A nanobody against asparagine synthase, side chain by side chain

Our target is the glutamine-hydrolyzing asparagine synthase of Candidatus Egerieicola pullicola, possibly just one domain of it: MRQKRPIPAKTADKKKLGFPVPVRAWLRDEQYAGVVRKAFNTPAAEQFFRTKELNAMLDQHISGKRDNWRQIWCIFMFLVWYDEYFVKR

Our starting binder is a nanobody of 116 residues, numbered sequentially rather than by an antibody scheme: EVQLQASGGGLVQAGGSLRLSCAASRSIFSLLGLGWYRQAPGKQRELVASIAYNGDTDYPDSVKGRFAISRDNAENTVYLQMNSLKPEDTAVYYCNTLYRDGEIFWGQGTQVTVSS

Here is the predicted structure of the unmutated complex.
């Protein structure tokens, strides 16, 4: 009898709505890997980094060969910031 | 936490159009990315539209030219305009958001059914 109580709708709805996905995992999703790869191959990326190394870092993460999510994230966020501050749209 | 509510689905005849909406409970002004996915029974979830922080959109070939993603920052809403619908577009459609803290939130889906 005690096991028949439904899970409160508030708790269940929170699990279904707005469920977070860690950066490590979403960097293997083509949607987000594609966004990062485009950022890694801009003139801004070439100005500050060796883009061949950036692309290798991303490739290794996507394939599972290395877990590079922290490095990829830091570089990506810098490039997003640079785009917003210095690149006209 | 962020709540996303997808709506606008329904039954439509092949060749018809639908516009999906995804309302967010948190501001979408500075999102890194927004996306629409779909999943048909027995198939893997697939991306059908995205818009990135710089405004660039992307679509797989299966929907390119027929689907258009957009956003309204004032309404905290993401849209998917679907034209020239085909029976193979039948699926549950989901939206997601990528915030600058690195979190991705998924909304509940809305059913789209395209009859021949």
């Amino acid at each position: 009898m005690r096991q028949k109580r439904p899970i409160p709708a508030k708790t269940a709805d929170k699990k279904k709505l707005g469920f977070p996905v860690p950066v490590r995992a979403w960097l293997r999703d083509e949607q987000y890997a594609g966004v990062v790869r485009k950022a890694f191959n801009t003139p801004a990326a070439e100005q500050f980094f060796r883009t061949k190394e950036l692309n290798a870092m991303l490739d290794q993460h996507i394939s599972g060969k290395r877990d590079n999510w922290r490095q990829i994230w830091c570089i990506f966020m810098f490039l997003v910031w640079y785009d917003e501050y210095f690149v006209k749209r | 936490e962020v709540q996303l509510q997808a709506s606008g689905g329904g039954l439509v005849q092949a060749g018809g159009s639908l516009r999906l909406s995804c309302a967010a409970s948190r501001s979408i002004f500075s999102l890194l990315g927004l996306g629409w996915y779909r999943q048909a029974p027995g198939k893997q979830r697939e991306l059908v539209a995205s818009i990135a922080y710089n405004g660039d959109t992307d679509y797989p070939d299966s929907v390119k030219g027929r689907f258009a993603i957009s956003r309204d920052n004032a309404e905290n809403t993401v849209y998917l305009q679907m034209n020239s619908l085909k029976p193979e577009d039948t699926a549950v459609y989901y939206c997601n958001t990528l915030y600058r803290d690195g979190e991705i939130f998924w909304g509940q889906g809305t059913q789209v059914t395209v009859s021949s």

The site is mostly helical. The target offers aromatic W26, Y32, W73 and F76, aliphatic V21, V35 and V80, and M77, alongside polar Q31, D83 and E84. All the structures and binding outcomes we will see are computed, not measured. Each variant is built on the best design so far, which I will call the working design.

Predicted binding by the Y53R/R100Y/E103D variant trails that of the working design. Binder Y53, in CDR2, originally lies against target V35, F76, V80 and D83, a largely nonpolar patch that may suit a ring better than arginine. In CDR3, R100 pairs with target E84, and E103 grazes target P20. The variant cannot be placed reliably, so its new contacts are unknown.

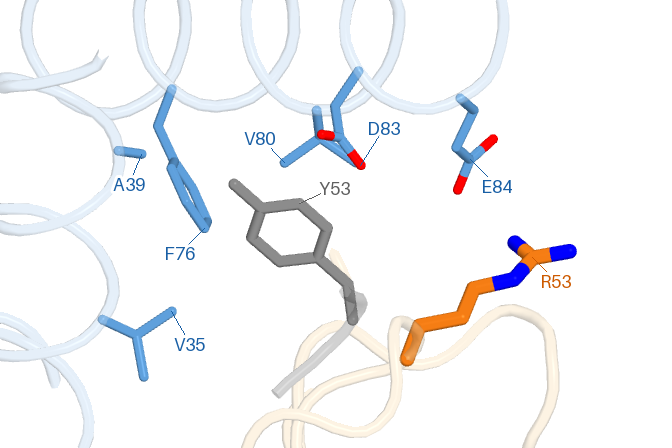
Y53R laid onto the earlier pose near target V35, F76, V80 and D83, with the old side chain gray, the new one orange and target residues blue. Throughout, dashed lines are the polar contacts of just the one model drawn; only those that persist from model to model count as bonds in the text.

The R100N mutant should bind less avidly than the working design. The binder's arginine rests on target M77 and forms a salt bridge with target E84. Short, neutral asparagine cannot supply that charge, a plausible cost here, though the pose is too uncertain to confirm it.

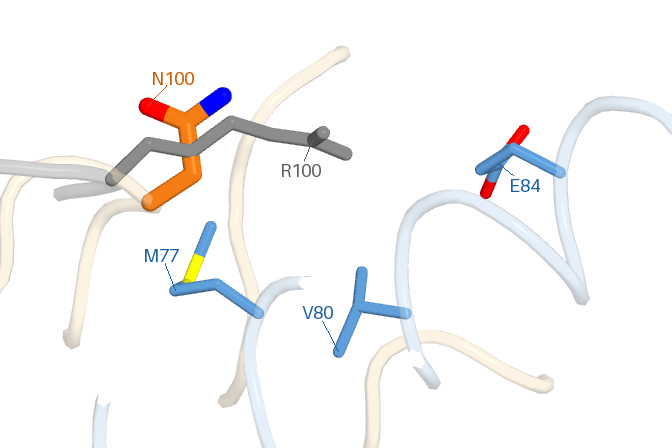
R100N with target M77, V80 and E84.

After E103R, predicted binding deteriorates. The binder's glutamate only brushes target P20, and the charge-reversed variant has no dependable pose. The contacts do not explain this one.

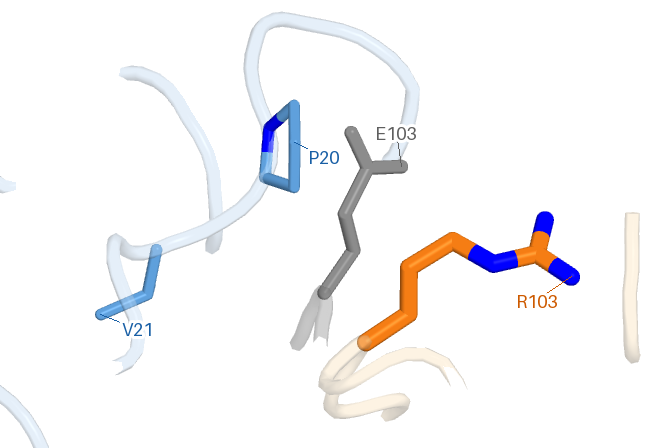
E103R with target P20 and V21.

Consider N96E/F105I, which is predicted to worsen binding greatly. In CDR3, binder N96 hydrogen-bonds to target Y32, and F105 lies on target G18. Glutamate brings a charge to that hydrogen bond and isoleucine removes a flat ring. Either could hurt, and the modelled complex is unreliable.

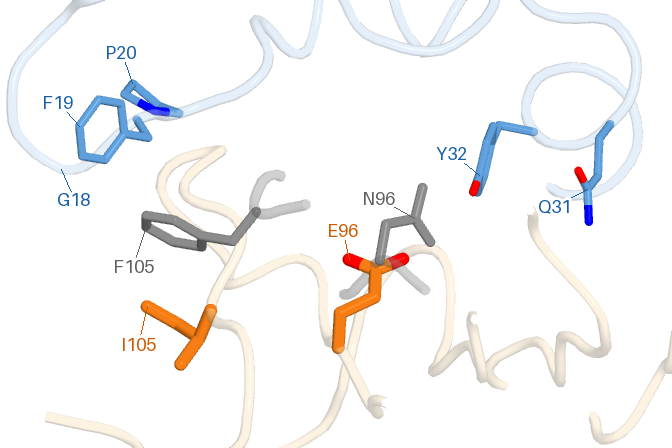
N96E/F105I with target G18, F19, P20, Q31 and Y32.

The G102R/F105L variant is predicted to be a much weaker binder than the working design. Binder G102 makes a backbone hydrogen bond to target W26, an approach that arginine might crowd, and the ring over target G18 is again removed. Without a trustworthy pose, these remain guesses.

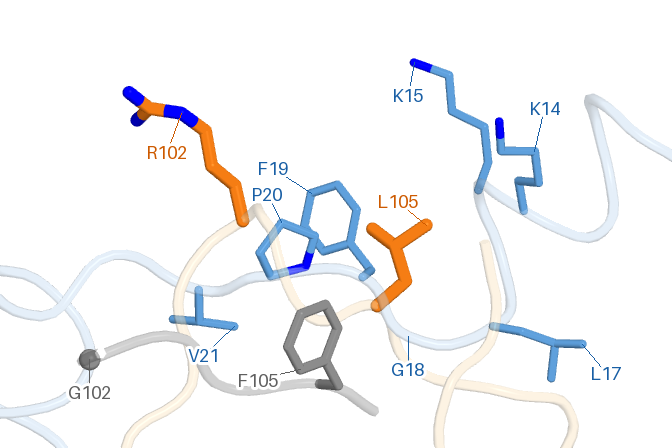
G102R/F105L laid onto the earlier pose near target L17, G18, F19, P20 and V21.

Against the working design, L32G/L98W loses heavily on predicted affinity. Binder L32, in CDR1, nestles against target W73, F76, M77 and V80, and glycine has no side chain to fill that space. Meanwhile binder L98, in CDR3, grows bulkier beside target W26 and Y32. No clear pose emerges, so we still hold the starting sequence.

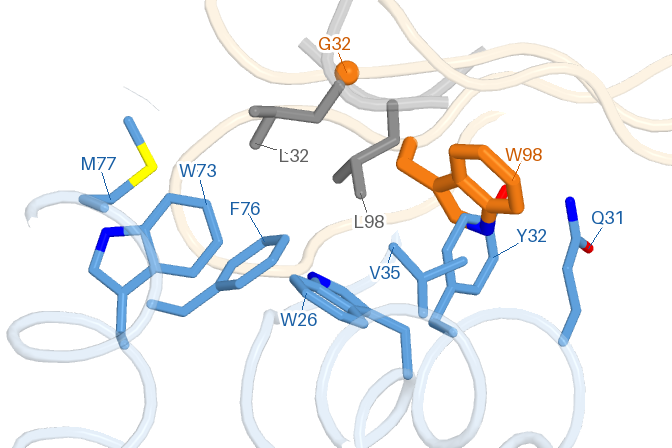
L32G/L98W laid onto the earlier pose near target W26, Y32, W73, F76 and M77.

Predicted binding by G33F/A52S far surpasses that of the working design. Binder G33, in CDR1, makes no lasting contact, whereas phenylalanine settles onto target Y32 and V35. In CDR2, position 52 goes from resting on target V35 to just skimming it. Covering nonpolar surface with a ring is an attractive explanation, but the substitutions are not tested apart. Both enter the working design.

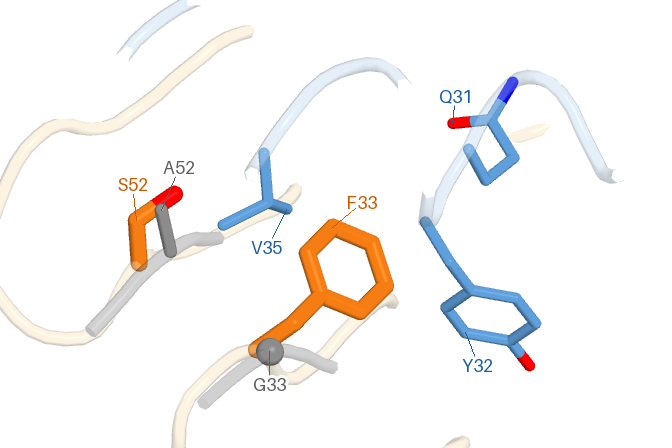
G33F/A52S with target Q31, Y32 and V35.

The L32P/D58N mutant should bind far less avidly than the working design. Proline at binder position 32 keeps target W73 and F76 but trades V80 for M77. In CDR2, D58 gives up a salt bridge with target K38, and its replacement hydrogen-bonds to target Q31. The binder shifts, gaining some packing but losing, among other contacts, the bond from its N96 to target Y32. The new contacts apparently do not repay the old.

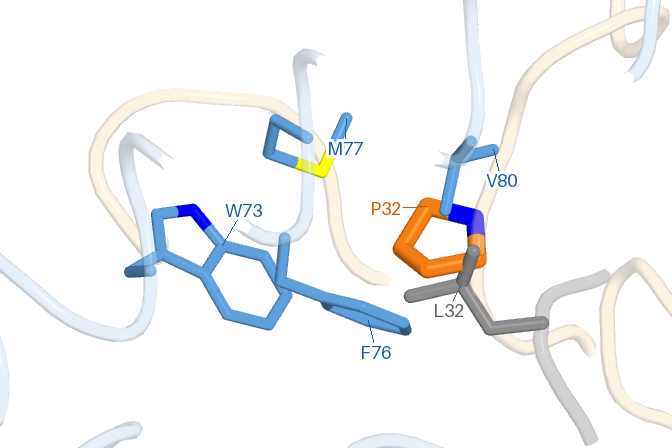
L32P with target W73, F76, M77 and V80.

Modelled binding deteriorates after S52T/R100S. Threonine restores packing on target V35, but serine loses the salt bridge to target E84 and scarcely reaches target W73 and M77. The pose moves, and binder N54 loses a backbone hydrogen bond to target R89. These losses may outweigh the added packing.

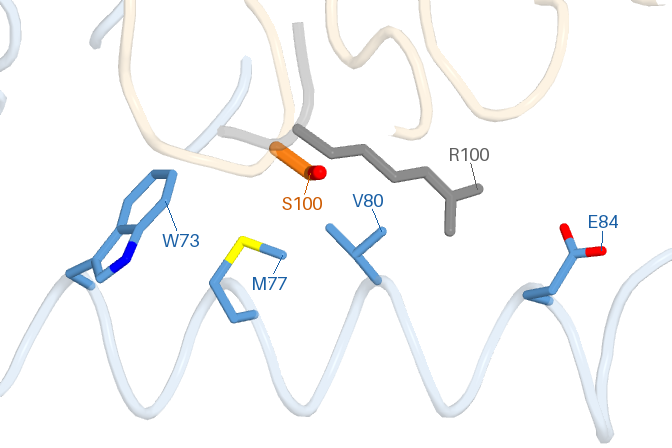
R100S with target W73, M77, V80 and E84.

Consider F29A, which tends to improve binding in the predictions. Neither residue at this CDR1 position touches the target consistently, so the contacts give no reason, though an effect on loop shape is conceivable. Alanine joins the working design.

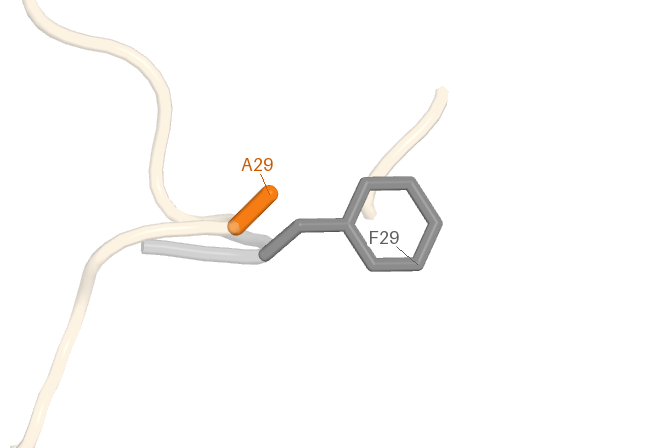
F29A, with no target residue close enough to draw.

The L34S/R100N/E103R variant is a stronger predicted binder than the working design. Binder positions 34, in CDR1, and 103 have no stable contact before or after. Position 100 exchanges its salt bridge to target E84 for a light touch on target W73 and M77, and as the pose shifts, binder L98 leaves target Y32. None of this explains a gain. Notice that R100N and E103R each lost alone in the starting sequence, so context seems to matter, whether L34S or the changes adopted earlier. We carry all three forward.

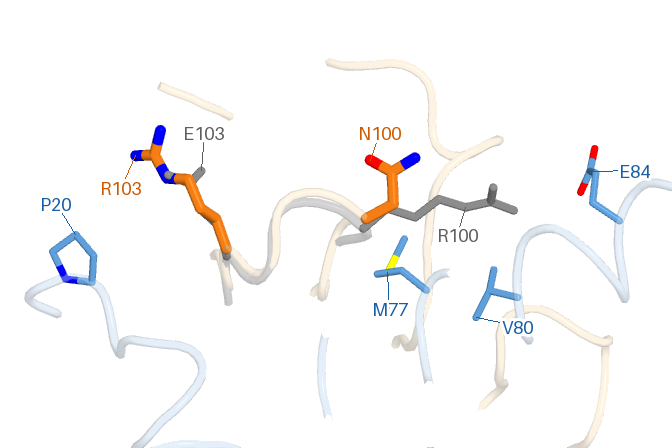
R100N/E103R with target P20, M77, V80 and E84.

Against the working design, Y99S/N100Y/D101V loses badly on predicted affinity. Tyrosine at binder position 100 now lies on target M77 and V80, while positions 99 and 101 still only graze target W73. So added packing accompanies a worse result. Perhaps rewriting three consecutive residues unsettles CDR3.

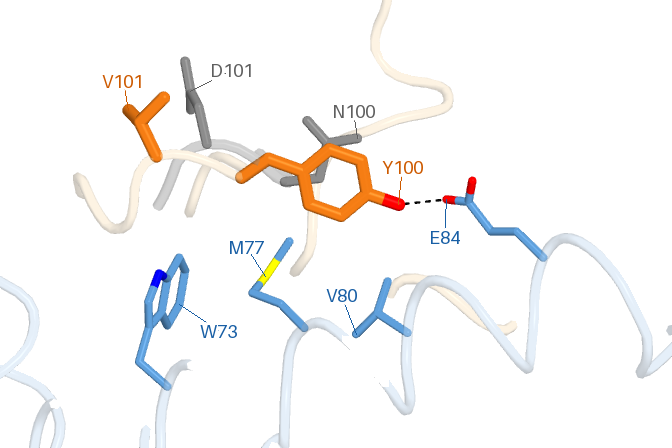
N100Y/D101V with target W73, M77, V80 and E84.

Predicted binding by F33R/L98I falls far behind that of the working design. Binder F33 covers target Q31, Y32 and V35, and binder L98 rests on target W26. Arginine would put a charge on mostly nonpolar surface, and isoleucine branches closer to the backbone. Both are suspects, since the variant has no credible pose.

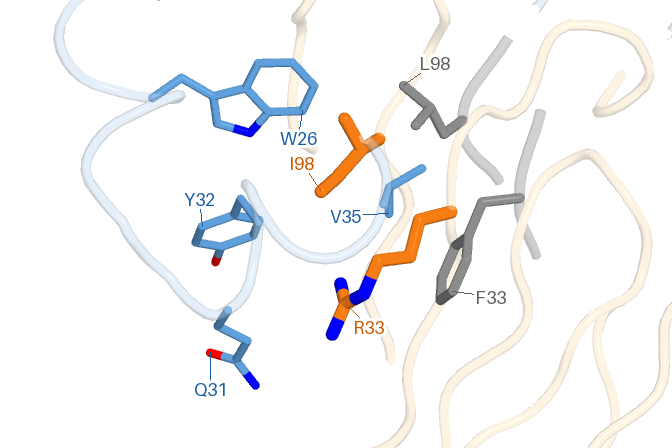
F33R/L98I with target W26, Q31, Y32 and V35.

The Y53F/N100S/I104E mutant should bind much less avidly than the working design. Binder F53 retains the tyrosine's partners, adding target A39 and a backbone hydrogen bond to target K88, while position 100 remains marginal. In CDR3, I104 lies on target W26 and Y32; glutamate leaves W26, touches V21 and hydrogen-bonds to Y32. The binder shifts, and its framework Y37 lets go of target Q31. A charge among aromatic rings may be costly, though it is not tested alone.

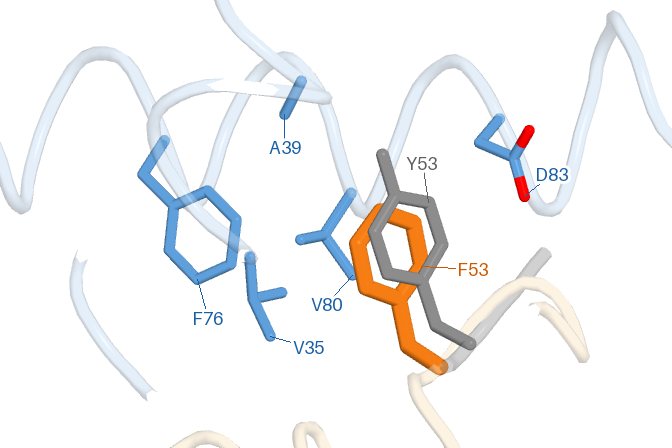
Y53F with target V35, A39, F76, V80 and D83.

With L98W alone, predicted binding deteriorates. The binder's leucine rests on target W26, whereas tryptophan reaches target Y32, V35, W73 and F76 instead, and the pose moves. I infer that the large ring touches more but fits less well.

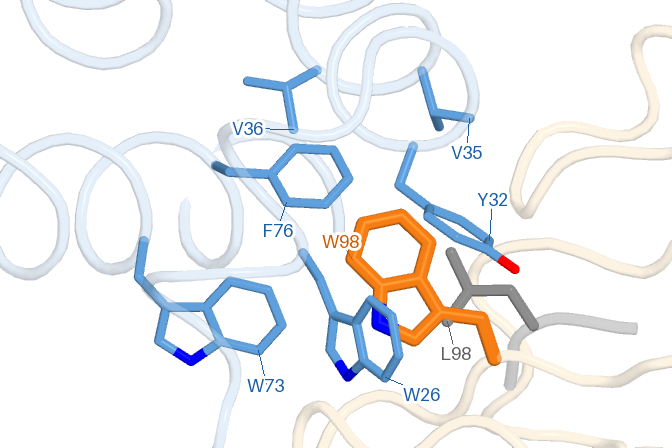
L98W with target W26, Y32, V35, W73 and F76.

Consider S52N/N100S, which is expected to worsen binding sharply. Asparagine at binder position 52 presses on target V35, where serine makes only glancing contact, and position 100 still brushes target W73 and M77. A polar amide may sit poorly against valine, but these small differences hardly account for so large a drop.

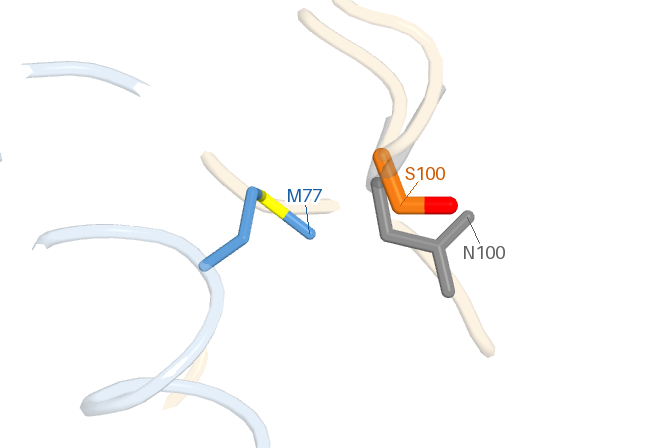
N100S with target M77.

The L32P/F33L/N100S variant is a far weaker predicted binder than the working design. Proline at binder position 32 keeps target F76 and gains M77 but loses W73 and V80. Leucine at 33 holds target Y32 and V35 but not Q31, and position 100 changes little. Binder S30 gains a hydrogen bond to target E84, while binder R71 approaches the like charge of target K88. Thinner CDR1 packing and repulsion could both contribute.

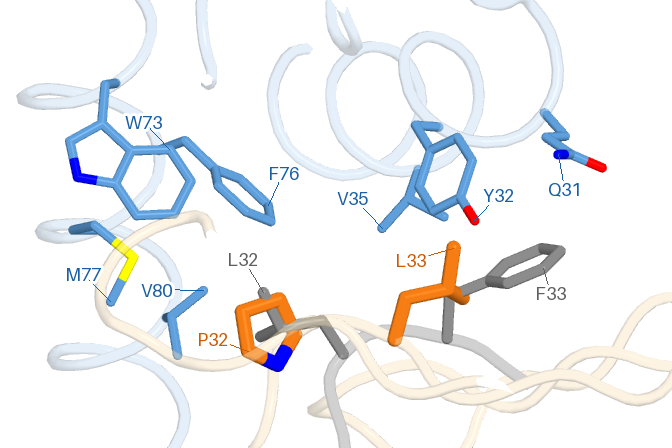
L32P/F33L with target Q31, Y32, V35, W73, F76 and V80.

Against the working design, S52A/G55D/G102A loses on predicted affinity. Binder A52 packs on target V35 again, and position 55, in CDR2, stays out of contact. Binder A102 swaps glycine's backbone hydrogen bond to target W26 for one to target V21, and touches W73. In the shifted pose, binder D56 pairs with target K38, but binder R71 nears target K88 and binder I104 leaves target W26 and Y32. Losing that grip on W26 is a plausible cost.

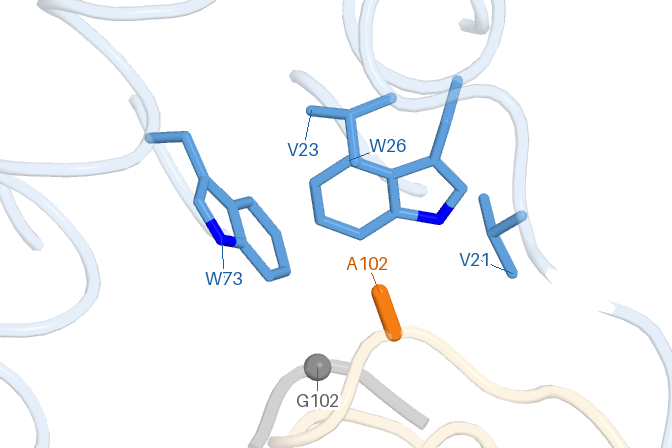
G102A with target V21, V23, W26 and W73.

The best design overall, then, carries F29A/G33F/L34S/A52S/R100N/E103R. It has a confidently modelled interface and is predicted to bind far better than the start: EVQLQASGGGLVQAGGSLRLSCAASRSIASLLFSGWYRQAPGKQRELVASISYNGDTDYPDSVKGRFAISRDNAENTVYLQMNSLKPEDTAVYYCNTLYNDGRIFWGQGTQVTVSS

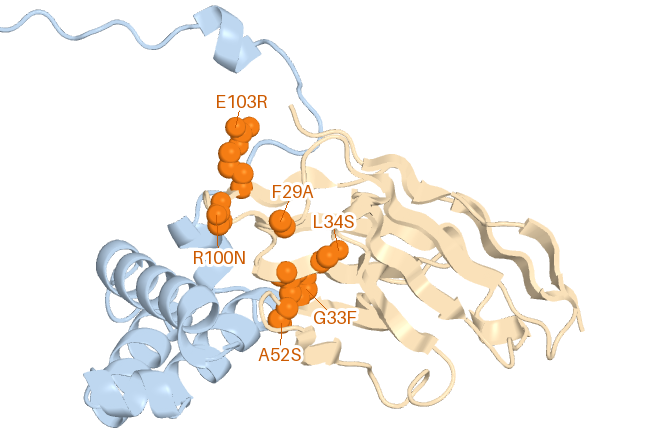
The whole final complex, target pale blue and binder pale orange, with side chains that differ from the start as orange spheres.

So what does this target want? The predictions favor well-fitted hydrophobic side chains on its helices: binder L32 against target W73, F76 and V80, binder F33 over target Q31, Y32 and V35, and an aromatic residue such as binder Y53 on target V35, F76, V80 and D83. Around target W26 they favor the medium-sized aliphatic L98 and I104, with glycine at 102 making a backbone hydrogen bond. Two neutral polar residues complete the interface, binder Y37 bonding to target Q31 and binder N96 to target Y32.

Away from that core, the predictions favor alanine at binder position 29 and, less certainly, serine at 52. The salt bridge to target E84 is dispensable in the S34, N100 and R103 combination. They disfavor tryptophan at 98 and, with the caveat that these were only tried in company, glycine or proline at 32, charges at 33, 53, 96, 102 or 104, and serine at 100. In these models, touching more of the target is not enough, and a new contact has to be weighed against the ones it displaces.